The target is jacalin-related lectin 2 from Arabidopsis thaliana.

Target sequence: MEGKIKIGPVGTDYSGKKTMVDWDEGSHNGIISQIFLSHGPTGVFSIQFQFMLDDTFFLSSCHGQNTGSMFDVILLNCPHEYITGISGEYLKSDGASGPQIRSLAFATNLNQYGPFGGSSSQSSIWNHEQQFRFKLGKFRQFSGFYGTYNASGLQNIGVYLQPTIVKPTGTRNAEETESNIVLG

Starting minibinder: MLEDEVIEAMRERGFSDDEIPEALELVRENLGDVDFDADPDAYSPNRLDWFMARVPALEFQFRALRR

Folding the sequences together gives this model.
């Protein structure tokens, strides 16, 4: 795994780390071809990915609970369509029931998908929800996701970005990075 | 049963009777806690479509394992 940049996570632990399940889909060298979501009014319950590398596909484990009331599949037109942004809402409140990731939306170079989960209706301004947006710069690509879930669903989520063009492999880890190198 | 729906979808995609048990296990491994004994008529059409989308999604993975 070459020099991928971890961004996030957004969301918070429900009651501490002992009841959380960590997952990490950042070791893949492919692009995302599908996203499977289980969700509902209280948030996002599960997420699962299909990756494509060299015309070979594989499906990740399903992260979370498949207990939502709404179910969606995002089918990307790979390799021509790729994720350029991820956004949504999360709760920081301890002890809340349900998933702390309330909604997710995905932008690609071709389309917008979502939001999935709790809607951004008038009620969302009443619930201590916080907005987030992860956006690719012009030199970055989403290459994976990571996060945690528990029995209530998805509790946090983060992304990996691939630094591909500015420096040789491993430069960020081994060299001074105070220069004007921008990672998005 | 959802299992029966999965098996029928596999047949429609050209899985042989010899292939189906192994392919079914791959679906089970990749769906976690979904109850394959559940009544498909209890699922909304949206949930059923979401569930059944795994059959084509895993077909390439299954073929690569058997080459």
């Amino acid at each position: 795994m070459e020099g991928k940049i971890k961004i996030g996570p957004v969301g918070t632990d429900y009651s501490g780390k002992k009841t959380m399940v960590d997952w990490d889909e950042g070791s893949h060298n492919g692009i995302i071809s599908q996203i499977f979501l289980s969700h509902g009014p209280t948030g996002v319950f599960s997420i699962q990915f299909q990756f494509m590398l060299d015309d070979t596909f594989f499906l990740s484990s399903c992260h979370g609970q498949n207990t939502g009331s709404m179910f969606d599949v995002i089918l990307l037109n790979c390799p021509h369509e790729y994720i350029t942004g991820i956004s949504g809402e999360y709760l920081k409140s301890d002890g809340a029931s349900g998933p702390q990731i309330r909604s997710l939306a995905f932008a690609t170079n071709l389309n917008q998908y979502g939001p999935f989960g709790g809607s951004s209706s008038q009620s969302s301004i009443w619930n201590h929800e916080q907005q987030f947006r992860f956006k690719l710069g012009k030199f970055r690509q989403f290459s994976g996701f990571y996060g945690t879930y528990n029995a209530s669903g998805l509790q946090n989520i983060g992304v990996y970005l691939q630094p591909t063009i500015v420096k040789p492999t491993g430069t960020r880890n081994a060299e001074e990075t105070e220069s004007n190198i921008v990672l998005g | 049963m959802l299992e029966d729906e999965v098996i029928e979808a596999m047949r429609e995609r050209g899985f042989s009777d010899d292939e189906i048990p192994e392919a079914l296990e791959l679906v089970r491994e990749n769906l976690g806690d979904v109850d394959f004994d559940a009544d498909p008529d209890a699922y909304s059409p949206n949930r059923l479509d979401w569930f059944m989308a795994r059959v084509p999604a895993l077909e390439f993975q299954f073929r690569a394992l058997r080459r």

Every structure and outcome we discuss comes from computation, and nothing has been measured.

## Trial 1: Position 60

We begin with Phe60Gln, which is predicted to be slightly beneficial. On the binder's third helix, a ring resting against target Phe57 becomes an amide that hydrogen-bonds to that residue's backbone. Other contacts rearrange too, so this bond may be only part of the explanation. This design becomes the parent, our best so far and the basis for further mutations.

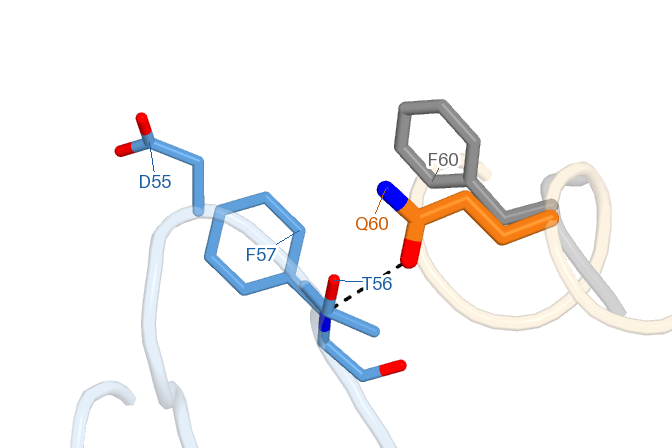
Phe60Gln near target Asp55, Thr56 and Phe57, with the old binder overlaid on the new pose, the old side chain gray, the new orange and target residues blue. Throughout, dashed lines are the polar contacts of just the one model drawn; the description keeps to bonds found in a majority of the models.

## Trial 2: Positions 29, 43 and 46

Glu29Trp, Tyr43Thr and Asn46Glu together are computed to be unfavorable. In the parent, Glu29 has no steady partner, while Tyr43 and Asn46 graze target Ser69 and Phe71, respectively. The mutant cannot be placed reliably, so its contacts offer no explanation. We keep the parent.

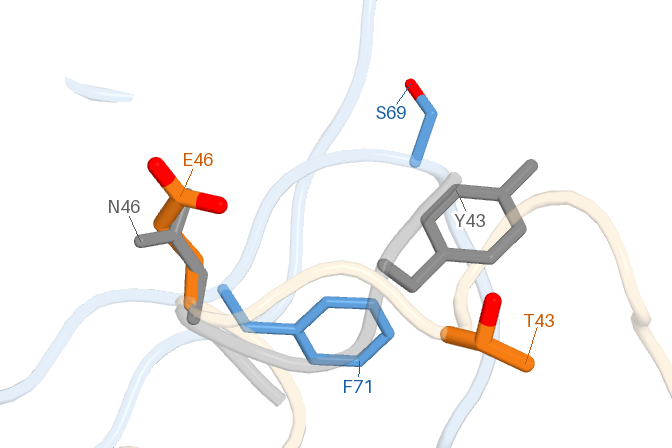
Asn46Glu and Tyr43Thr near target Ser69 and Phe71.

## Trial 3: Positions 32 and 47

With Gly32Glu and Arg47Gln, the modelled interface deteriorates. Loop position 32 still has no steady contact, and Gln47 lies against target Phe71 as the arginine did. But the binder shifts, losing hydrogen bonds to target Gln34 and Gln48 while its Asp33 engages target Asn66. We cannot separate the two mutations, and neither is kept.

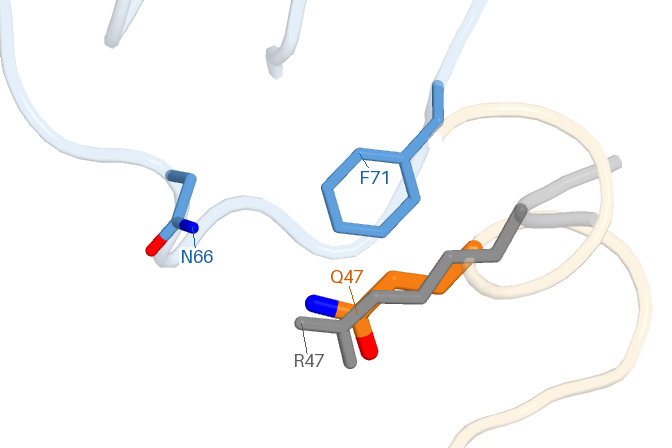
Arg47Gln beside target Asn66 and Phe71.

## Trial 4: Position 64

Ala64Ser is predicted to be neutral. Here, late in the third helix, neither side chain steadily touches the target, so the added hydroxyl presumably has little to do. The parent stays.

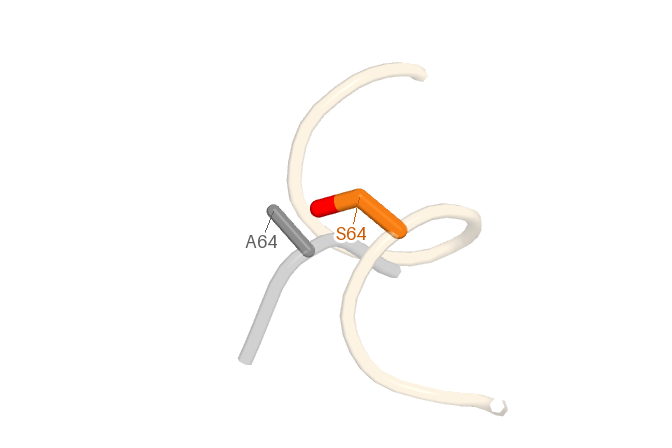
Ala64Ser, with no target residue close enough to draw.

## Trial 5: Positions 5, 56 and 60

Glu5Leu, Pro56Gly and the reversal Gln60Phe are together predicted to stabilize the complex. Phe60 again leans on target Phe57, giving up the backbone bond, and a shift in pose brings binder Asp33 to target Asn66. Positions 5 and 56 have no steady contacts before or after. Removing a proline might relax the third helix, but we cannot single it out. All three mutations carry forward.

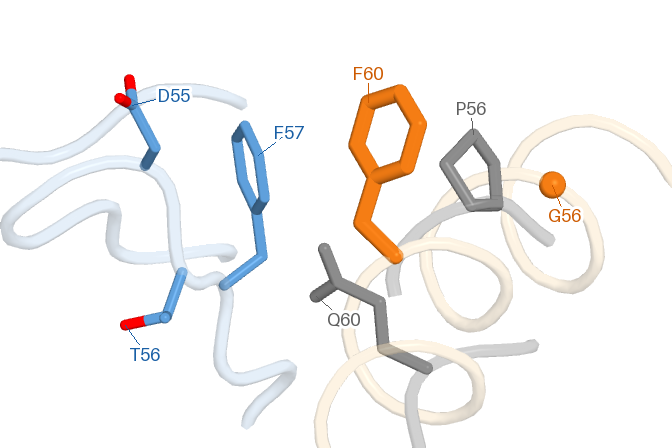
Gln60Phe and Pro56Gly with target Asp55, Thr56 and Phe57.

## Trial 6: Positions 32, 50 and 64

The modelled interface improves with Gly32Glu, Trp50Phe and Ala64Ser. In the third helix, Phe50 gives up tryptophan's hydrogen bonds to the target backbone but sits against the hydrophobic patch of target Phe36, Leu37, Phe71 and Val73. This time Ser64 reaches target Thr56 and bonds to the backbone of target Phe57, while Glu32 finds no steady partner. The credit belongs to the set, which gives us a new parent.

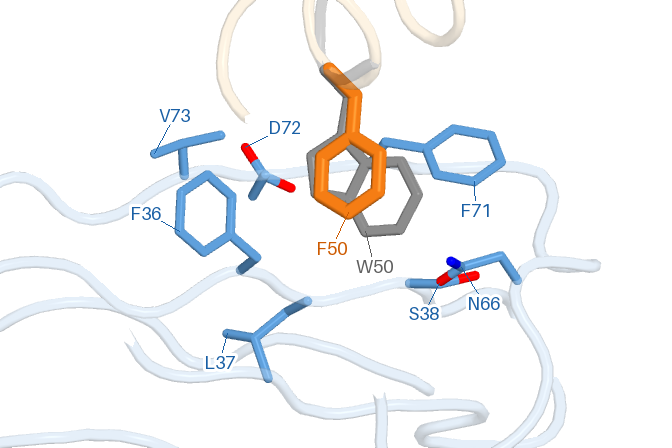
Trp50Phe among target Phe36, Leu37, Phe71, Asp72 and Val73.

## Trial 7: Positions 46, 50 and 64

Asn46Tyr, Phe50Leu and Ser64Met are predicted to be strongly deleterious as a group. They replace the ring on the hydrophobic patch and the small polar residues bonded to the backbone of target Phe71 and Phe57. Any of these losses could matter, but no trustworthy pose emerges to tell us. We discard them.

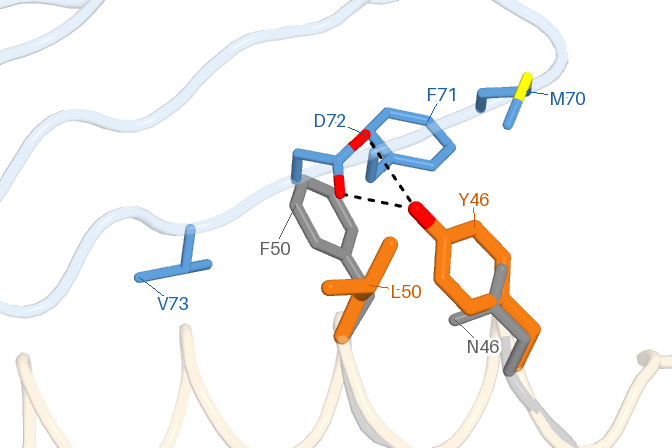
Phe50Leu and Asn46Tyr near target Met70, Phe71, Asp72 and Val73, with the old binder overlaid on the new pose.

## Trial 8: Positions 42 and 47

Ala42Asp with Arg47Gln leaves the score essentially level. Loop position 42 has no steady contact either way, and Gln47 still touches target Phe71. This suggests that arginine's charge is dispensable here. The parent is unchanged.

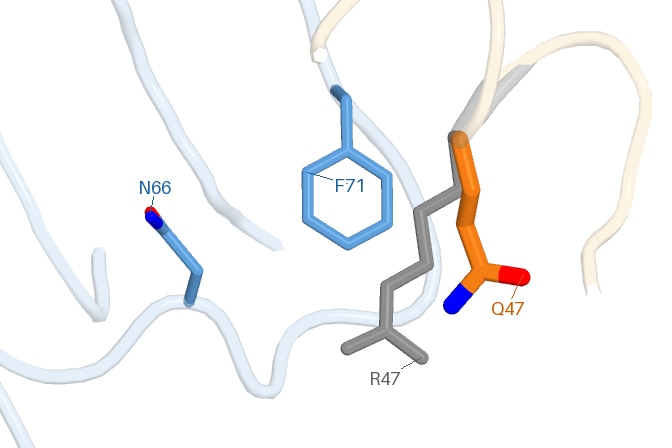
Arg47Gln with target Asn66 and Phe71.

## Trial 9: Position 50

Phe50Tyr is computed to make little difference. The ring stays against target Phe36, Leu37 and Phe71, exchanging contact with target Asp72 and Val73 for a hydrogen bond to target Asn66. The trade appears even, and we retain phenylalanine.

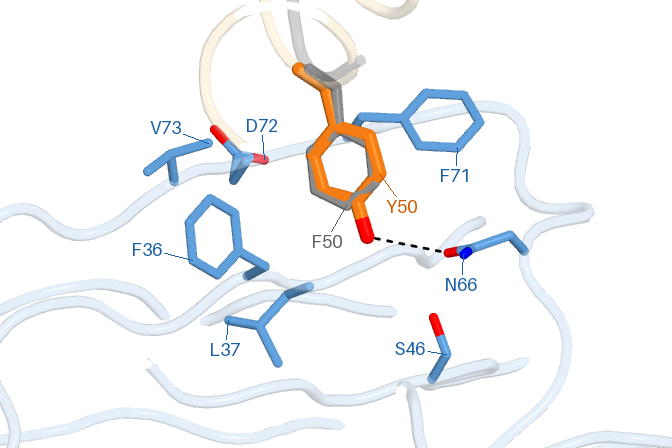
Phe50Tyr among target Phe36, Leu37, Asn66 and Phe71.

## Trial 10: Position 50 again

Phe50Trp is predicted to be neutral. The larger ring regains bonds to the backbone of target Leu37 and Asp72 without displacing the parent. Since all three aromatics fare alike, their shared packing probably matters more than their hydrogen bonds. It also suggests that the gain in trial 6 came from the other mutations.

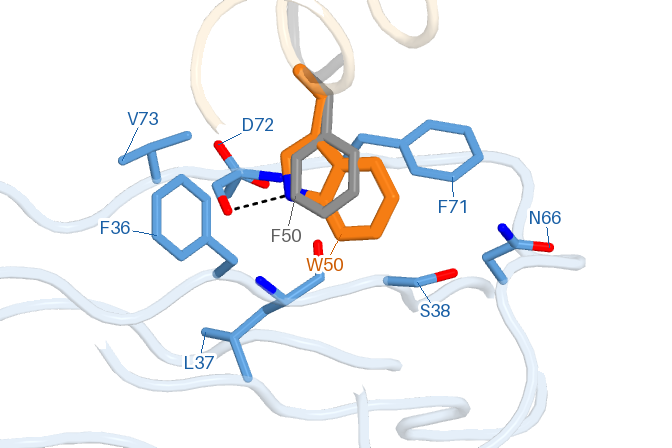
Phe50Trp among target Phe36, Leu37, Phe71 and Asp72.

## Trial 11: Positions 46, 50 and 64 again

Asn46Glu, Phe50Trp and Ser64Ala are predicted to destabilize the complex greatly. Glu46 keeps asparagine's bond to the backbone of target Phe71, but puts a negative charge near target Asp72. Ala64 loses serine's hold on target Thr56 and Phe57. Tryptophan alone is neutral, so we suspect repulsion and the missing hydroxyl. The set is dropped.

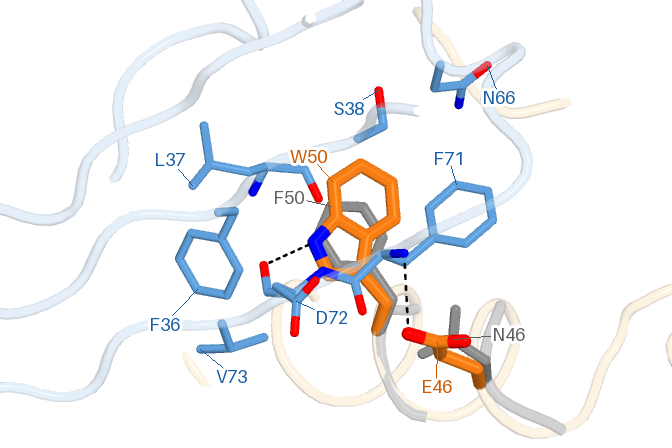
Phe50Trp and Asn46Glu near target Leu37, Phe71 and Asp72.

## Trial 12: Positions 47 and 67

With Arg47Met and Arg67His, the modelled interface is about as good as before. Methionine takes over the contact with target Phe71, as we might expect if arginine contributes mainly its hydrocarbon stretch. Terminal position 67 has no steady partner in either design. Neither mutation carries forward.

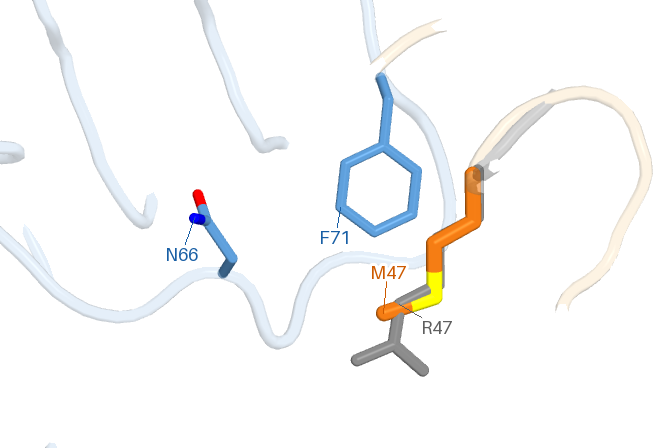
Arg47Met beside target Asn66 and Phe71.

## Trial 13: Positions 47, 53 and 64

The design with Arg47Glu, Ala53Phe and Ser64Arg is far inferior by the score. It reverses a charge beside target Phe71, adds bulk where alanine skims target Phe36 and Val73, and removes the bonding serine. Crowding is plausible, but the pose is too uncertain to establish a cause. The parent stands.

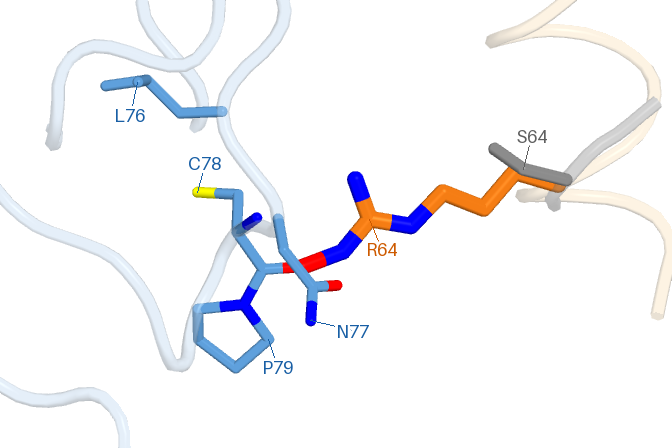
Ser64Arg near target Leu76, Asn77, Cys78 and Pro79, with the old binder overlaid on the new pose.

## Trial 14: Position 64 again

Ser64Ala alone is computed to be unfavorable. Alanine only brushes the target and loses the bond to the backbone of target Phe57. A new contact between binder Arg67 and target Asp55 apparently fails to compensate. We keep serine, whose hydroxyl seems to help when the pose brings it within reach, unlike in trial 4.

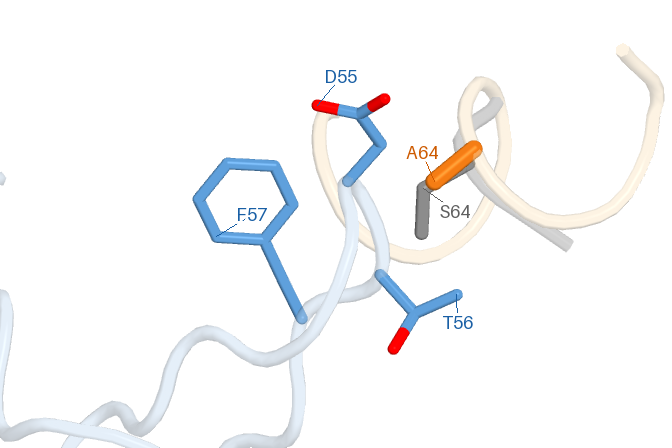
Ser64Ala beside target Asp55, Thr56 and Phe57.

## Trial 15: Position 61

With Gln61Ile, the modelled interface deteriorates sharply. This third-helix position still touches target Phe57 and Phe58, but isoleucine cannot reproduce glutamine's bond to the backbone of target Leu59. Binder Ser64 loses its contacts too, suggesting that the amide anchors this end of the helix. Glutamine stays.

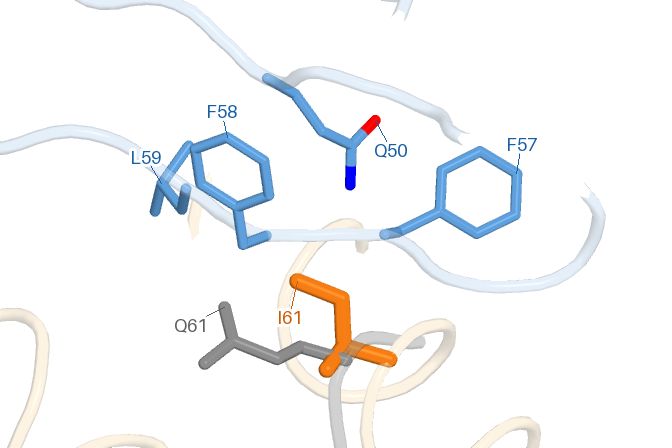
Gln61Ile among target Gln50, Phe57, Phe58 and Leu59.

## Trial 16: Positions 42 and 60

Ala42Asp with Phe60Gln is predicted to be beneficial. Gln60 preserves contact with target Phe57 and adds a hydrogen bond to target Gln50, while position 42 remains without a steady partner. Together with trial 1, that points toward glutamine, although it is not isolated here. We keep both.

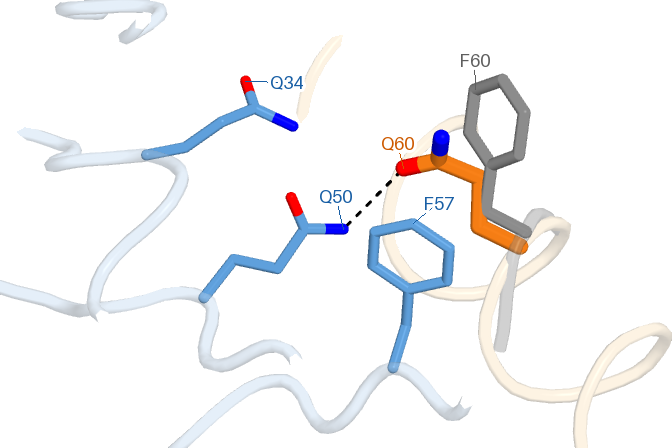
Phe60Gln near target Gln34, Gln50 and Phe57.

## What this target wants

That last design is our best overall, far superior to the start by the score and with a confidently predicted interface. It carries Glu5Leu, Gly32Glu, Ala42Asp, Trp50Phe, Pro56Gly, Phe60Gln and Ala64Ser.

Final sequence: MLEDLVIEAMRERGFSDDEIPEALELVRENLEDVDFDADPDDYSPNRLDFFMARVGALEQQFRSLRR

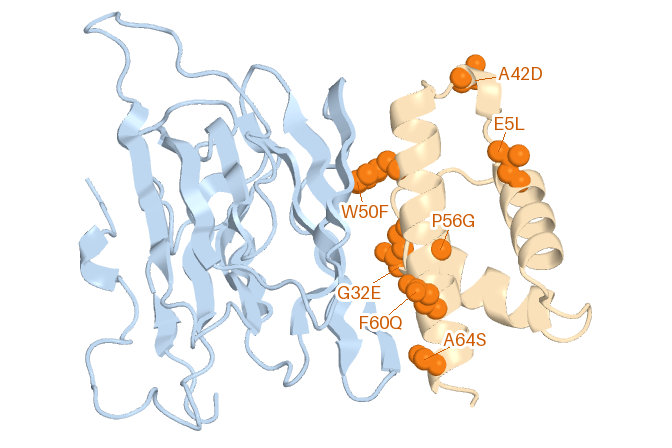
The final complex, with the target pale blue, the binder pale orange and side chains that differ from the start as orange spheres.

The predictions favor a third helix that covers hydrophobic side chains while hydrogen-bonding to the backbone of the target's strands. At binder position 50, phenylalanine, tyrosine and tryptophan all suit the patch around target Phe36, Leu37 and Phe71. Position 47 appears to accept arginine, glutamine or methionine.

The clearest polar preferences are binder Gln61 and Ser64, which reach the backbone of target Leu59 and Phe57, with a milder preference for Gln60. Binder Asp33, Asn46, Arg54, Ala57, Leu58 and Arg67 also contact the target, but none is varied alone.

The predictions argue against stripping the hydrogen-bonding groups from positions 61 and 64. Less certainly, because the evidence comes from combined mutations, they also discourage bulk at position 53 and a negative charge at position 46, next to target Asp72.